Biochemist: What surface does this minibinder cover? The target is RimI, the ribosomal protein S18 acetylase from Microbacteriaceae.

Target sequence: MSVSIREARPEDAAALGVVHVQCWRESYSHLLSQQLLDSIRPEDRASRWEQIIASPTDQQWVAEVDGEIIGFAGTGPGRDDDAPRELELYALYVLTAHHGSGAGQDLLDASIGTLPAFLWIATDNPRAEAFYRRNGFEFDGTQKVAPFFGEMLRESRMIR

Starting binder: SYEGWMKFYLSKEIKEKGIPVLEKLLAATDNPKEKEHYRRMIAELKEALRTGKSEVWLYDYYLF

The predicted pose of the binder on its target:
Amino acid sequence: MSVSIREARPEDAAALGVVHVQCWRESYSHLLSQQLLDSIRPEDRASRWEQIIASPTDQQWVAEVDGEIIGFAGTGPGRDDDAPRELELYALYVLTAHHGSGAGQDLLDASIGTLPAFLWIATDNPRAEAFYRRNGFEFDGTQKVAPFFGEMLRESRMIR
Amino acid sequence: SYEGWMKFYLSKEIKEKGIPVLEKLLAATDNPKEKEHYRRMIAELKEALRTGKSEVWLYDYYLF
């Protein structure tokens, strides 16, 4: 099975809502309560994706296998007042069933290529850390605590 | 005005735990946008607790 990458389209919103919520459940089960993760509905996330895809300043990419979306990435202008780079990788997720398929690398390459960029990852996320280090990212020593739907998530910034 | 705000279905316990988290974040930030968002989210959670509603509107800091 081969992975293909393309830009997100408005009609992807429902599928992205499902994939995004599933990726959060897979990625943050050790950091956030199960009750919170179960409370996030794919259809509400799909409505948000309609807004995200319509953004004039942001770009979104999807990874597909056999016509099904199995991952996504989003990029745009740095959002922090002290952003260390103009370009931010807002998110990159691949469903766990498709880890090791090359989809994560293909999404990164399509979304930011070799450009300077920064990103935030959840603290204590060794798989994501290893992936970004292979791609030239290093922690810059900046951390933050951000709200995540009534709970909080500790994040660390990486830069290249 | 709707941009970034999402509907969530939260238990009483999660709403109760979320308020002190947001108050801590509000106290720690100098960013006026974050202050406004945290204040509104705190008010939303408090109102939902007062009325017994599970549905709340929170700002989506995670565009992704």

Structural biologist: It covers target helices bearing Gln35, Arg45 and Arg48, a largely hydrophobic stretch around Pro147 and Phe149, and a patch including Trp49, Ile52 and Tyr90. The structures are predicted, and every binding outcome is computed from their interfaces rather than measured.

Biochemist: The first trial mutates the binder's first helix with I14L, K17R and G18S. What happens?

Structural biologist: Originally, Ile14 rests against target Gln35 and Leu36, while Lys17 and Gly18 graze target Gly150. The variant is predicted to bind better and becomes the template for further mutations. Leu14 adds target Glu151, Arg17 brushes target Ser33, Gln35 and Glu151, and Ser18 hydrogen-bonds to the Gly150 backbone. Together these may outweigh the contacts that the binder's tail loses with target His20 and Arg79.

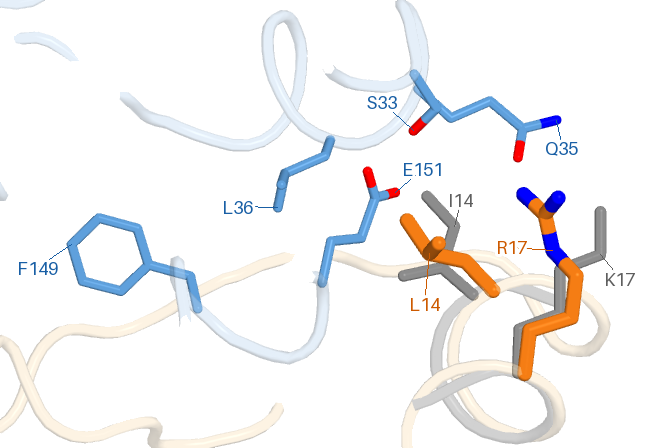
I14L and K17R near target Gln35, Leu36 and Glu151, with old side chains gray, new ones orange and target residues blue. Throughout, dashed lines are the polar contacts of just the one model drawn; some don't hold up in repeat predictions, and the text doesn't count them.

Biochemist: What about D60S?

Structural biologist: Asp60, in a binder loop, forms salt bridges with target Arg45 and Arg48 and touches Phe149. With serine, the design is predicted to bind worse and cannot be placed reliably. A neutral hydroxyl probably cannot replace a carboxylate paired with arginines.

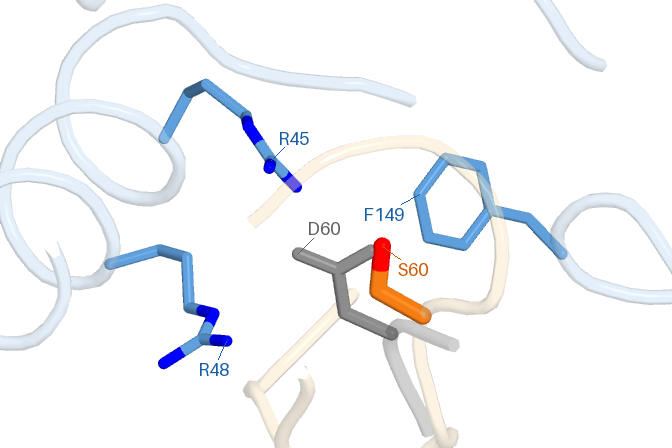
D60S beside target Arg45, Arg48 and Phe149.

Biochemist: And M6E, F8L and L14K together?

Structural biologist: Loop residue Met6 lies against target Arg45, Arg48 and Phe149, Phe8 against target Ile40 and Phe149, and Leu14 against target Gln35, Leu36 and Glu151. This combination is predicted to bind far worse, with no dependable arrangement. Putting charges where hydrophobic side chains sat may be costly, though no single mutation can be blamed.

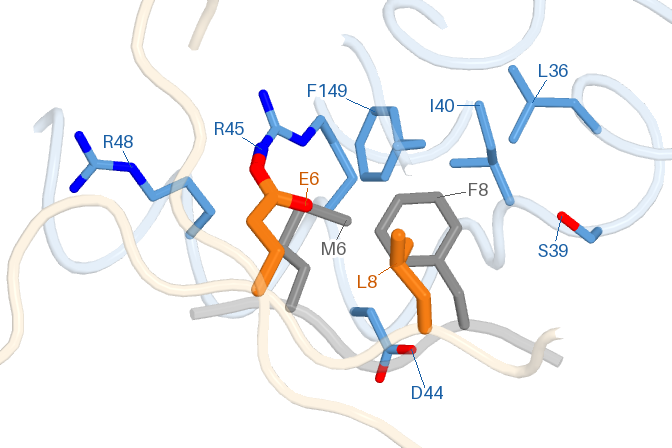
M6E and F8L near target Ile40, Arg45, Arg48 and Phe149.

Biochemist: What does F8P do alone?

Structural biologist: It removes the aromatic ring that meets target Ile40 and Phe149. The result is predicted to bind far better and is the new template. Pro8 contacts target Asp44 and Phe149, binder Tyr9 gains a backbone hydrogen bond to Asp44, and binder Tyr2 hydrogen-bonds to target Arg48. Proline restricts the backbone, which may hold this loop in a suitable shape.

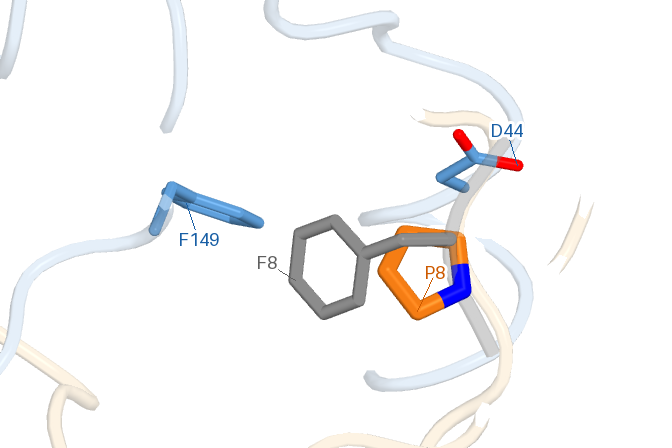
F8P with target Asp44 and Phe149, the old binder overlaid on the new pose.

Biochemist: How do S18E and Y62F fare?

Structural biologist: In this template, Ser18 only skims target Phe149 and Gly150. Tyr62, in the binder's tail, touches target Phe148 and Leu153 and makes a backbone hydrogen bond to Arg45. The pair is predicted to bind far worse, and its placement is uncertain. Glutamate may be too large so near the target backbone, but its effect is not separated from the loss of tyrosine's hydroxyl.

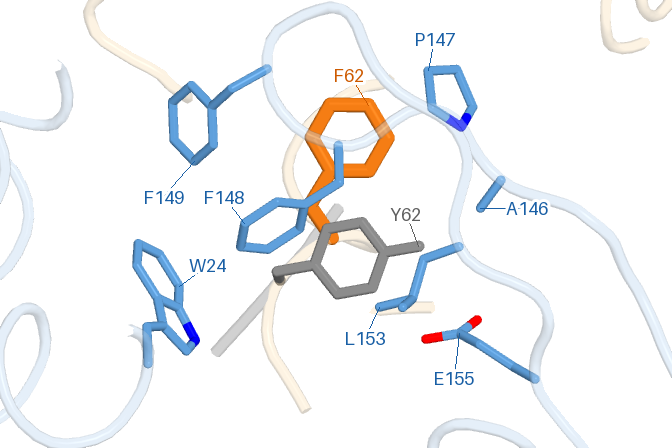
Y62F among target Trp24, Phe148, Phe149 and Leu153.

Biochemist: What about W5F?

Structural biologist: Trp5, in the binder's opening loop, makes a backbone hydrogen bond to target Gln51. The phenylalanine version is predicted to bind far worse and has no trustworthy pose. A backbone bond does not explain why the side chain matters.

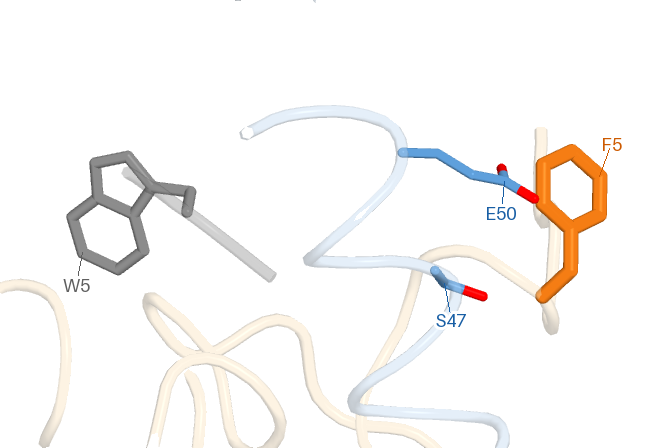
W5F near target Ser47 and Glu50, the variant overlaid on the earlier pose.

Biochemist: And Y62A with F64K, in the tail?

Structural biologist: Tyr62 meets target Arg45, Phe148 and Leu153. Phe64 sits against target Ala91 and Tyr93, with a backbone hydrogen bond to the latter. The design is predicted to bind better, so both mutations stay. Ala62 nestles against target Trp24, Phe148 and Phe149, although Lys64 approaches the like-charged target Lys144 and binder Tyr2 loses its hydrogen bond. Shedding both rings may let the tail settle differently, but neither mutation earns the credit alone.

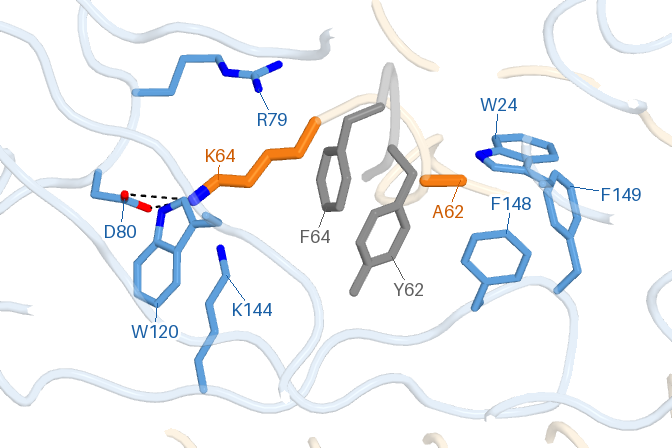
Y62A and F64K with target Trp24, Lys144 and Phe148, the old binder overlaid on the new pose.

Biochemist: What comes of L22Y, N31R and L63M?

Structural biologist: Leu22, in the first helix, touches target Pro147, loop residue Asn31 grazes target Asp81, and Leu63 contacts target His20 and Ile52. This variant is predicted to bind worse. Tyr22 adds target Gly150, Arg31 forms a salt bridge with target Asp82, and Met63 adds target Trp49 and Ala91. However, binder Ala62 loses target Phe149, so the gains may come at the expense of the existing fit.

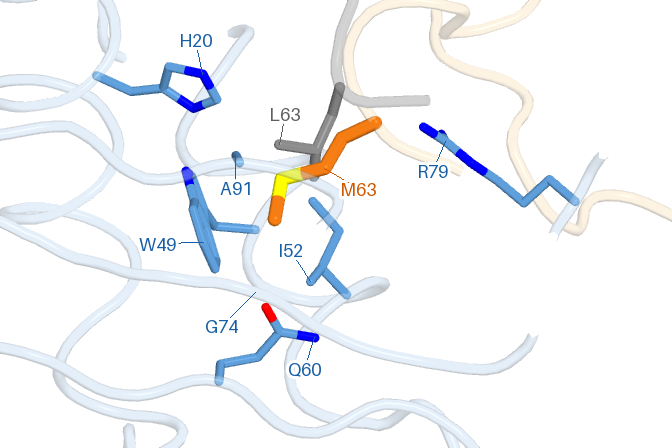
L63M among target His20, Trp49, Ile52 and Ala91.

Biochemist: And L63Y by itself?

Structural biologist: The template still has leucine against target His20 and Ile52. With tyrosine it is predicted to bind better, and the mutation is kept. Tyr63 lies against target Trp49, Ile52, Tyr90 and Ala91 and makes a backbone hydrogen bond to Arg79. The larger ring probably fills this partly aromatic patch more completely.

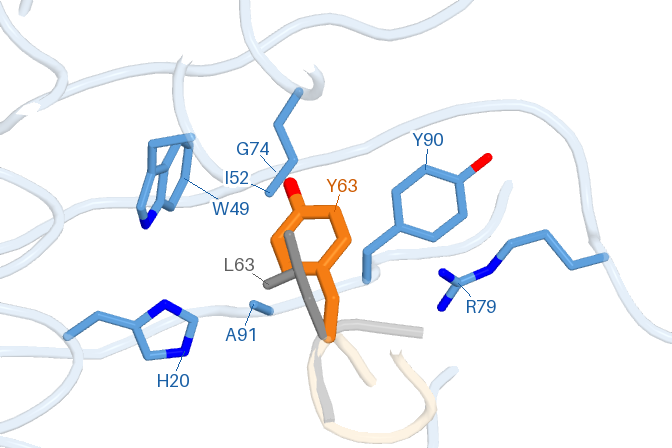
L63Y among target Trp49, Ile52, Arg79 and Tyr90.

Biochemist: What happens with Y38D and Y63H?

Structural biologist: Tyr38, in the binder's second helix, covers target Pro147, and Tyr63 occupies the patch just described. The design is predicted to bind far worse, without a reliable pose. Both replacements are smaller and more polar, so either could weaken hydrophobic packing.

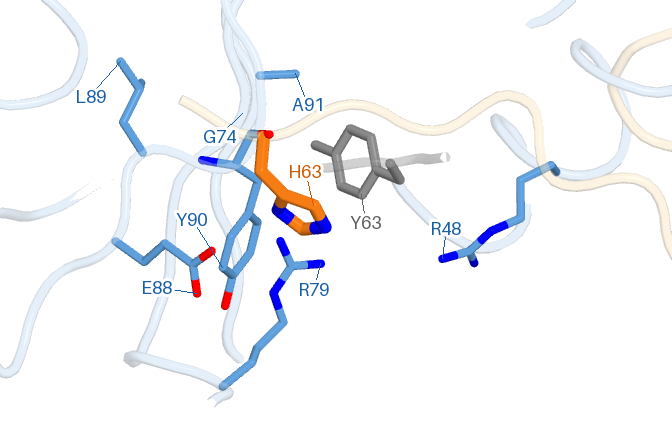
Y63H near target Arg79, Tyr90 and Ala91, the variant overlaid on the earlier pose.

Biochemist: How about P8K, D60L and Y61F?

Structural biologist: Pro8 touches target Asp44 and Phe149, Asp60 pairs with target Arg45 and Arg48, and tail residue Tyr61 leans on target Pro147. Together the mutations give a design predicted to bind far worse, whose new contacts are uncertain. Losing the salt bridges probably contributes, as with D60S, and removing proline may loosen the opening loop.

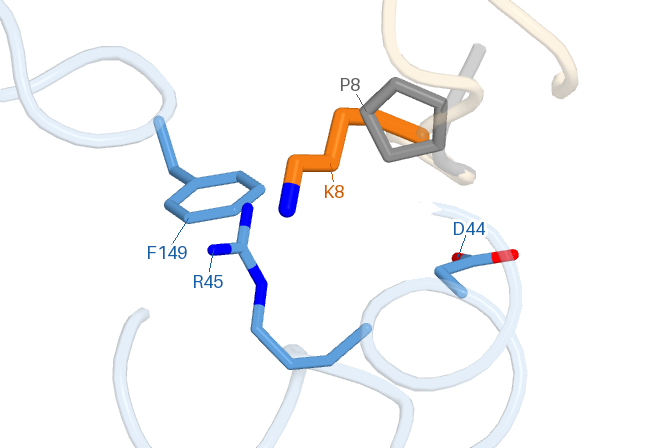
P8K near target Asp44, Arg45 and Phe149, the variant overlaid on the earlier pose.

Biochemist: And P8H with E13Q?

Structural biologist: Pro8 again starts against target Asp44 and Phe149, while Glu13, in the first helix, hydrogen-bonds to target Gln35. This pair is predicted to bind far worse. The pose shifts: His8 meets target Arg48, and Gln13 only brushes target Gln35 and Ser39. Binder Met6 and Tyr9 change partners, and binder Trp5 loses its bond to target Gln51. That fits proline organizing the loop, though E13Q may share the blame.

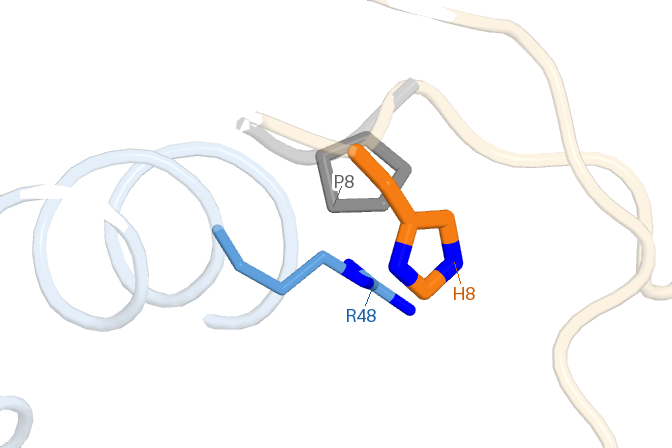
P8H beside target Arg48, the old binder overlaid on the new pose.

Biochemist: What do E55Q and Y63N do?

Structural biologist: Glu55, in a binder loop, forms a salt bridge with target Arg41 but lies near the like-charged Asp44. Tyr63 fills the patch around target Trp49. The variant is predicted to bind far worse and cannot be positioned with confidence. Asparagine is probably too small and polar to replace the ring, and the lost salt bridge may add to the cost.

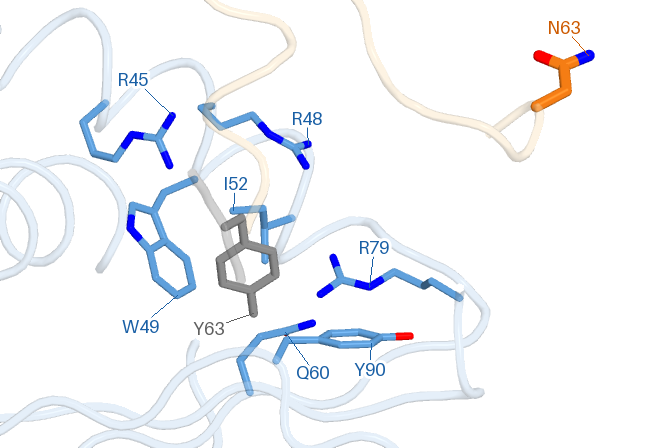
Y63N near target Trp49, Ile52 and Tyr90, the variant overlaid on the earlier pose.

Biochemist: What about Y61F alone?

Structural biologist: Tyr61 rests on target Pro147. Without its hydroxyl, the design is predicted to bind worse. Phe61 still touches that proline, so the contacts do not explain the difference.

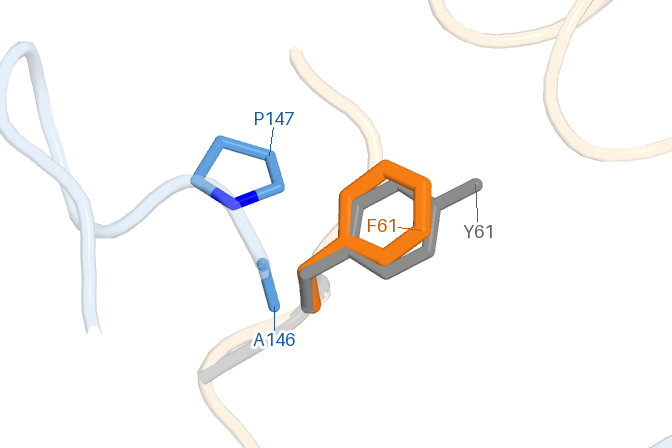
Y61F beside target Ala146 and Pro147.

Biochemist: How does the trial with G4Q, M6I and R17G go?

Structural biologist: Gly4, in the opening loop, skims target Arg48 and Gln51, and Met6 touches target Phe149. Arg17 now hydrogen-bonds to target Gln35 and forms a salt bridge with Glu151. The combination is predicted to bind far worse. Binder Glu3, Gln4 and Ile6 all gain contact with target Arg48, but Gly17 merely grazes target Gly150. Glycine removes arginine's polar interactions and tends to destabilize helices, making it a plausible, unproven cause.

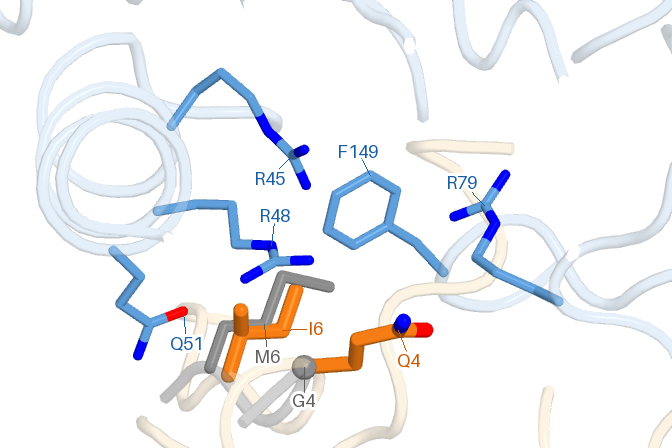
G4Q and M6I near target Arg48, Gln51 and Phe149.

Biochemist: And K64E?

Structural biologist: Lys64 lies against target Arg79 and Lys144, both positively charged. With the charge reversed, the design is predicted to bind far worse and has no dependable pose. Simple charge pairing would suggest the opposite, so these contacts do not account for the result.

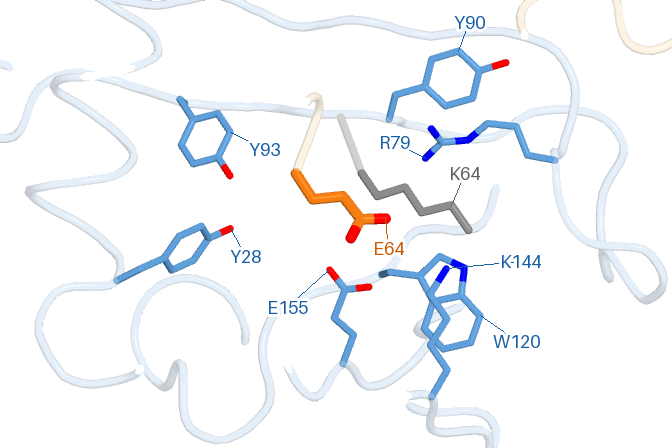
K64E near target Arg79, Trp120, Lys144 and Glu155.

Biochemist: Which design comes out best overall?

Structural biologist: The template carrying F8P, I14L, K17R, G18S, Y62A, L63Y and F64K. It is predicted to bind far better than the starting design, with a confidently modelled interface.

Final binder: SYEGWMKPYLSKELKERSIPVLEKLLAATDNPKEKEHYRRMIAELKEALRTGKSEVWLYDYAYK

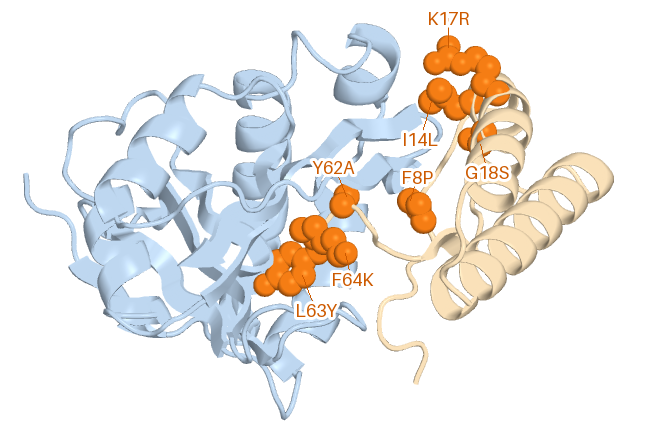
The final complex, with the target pale blue, the binder pale orange and side chains that differ from the start as orange spheres.

Biochemist: So what does this target want from a binder?

Structural biologist: Single mutations give the clearest guidance. The predictions favor proline at binder position 8 beside target Phe149, aspartate at 60 for target Arg45 and Arg48, and tyrosine at 63 against target Trp49, Ile52 and Tyr90. They also favor keeping binder Trp5, Tyr61 and Lys64, for less obvious reasons.

Grouped mutations suggest, less firmly, leucine at binder position 14, arginine at 17 for target Gln35 and Glu151, and small residues at 18 and 62. In the model, binder Leu22, Leu25 and Tyr38 provide hydrophobic cover for target Pro147.

The predictions disfavor neutralizing binder Asp60, placing phenylalanine at 5 or 61, or putting glutamate at 64, and probably smaller polar residues at 63 or glycine at 17. Extra contacts count for little in these predictions when they come with the loss of established ones.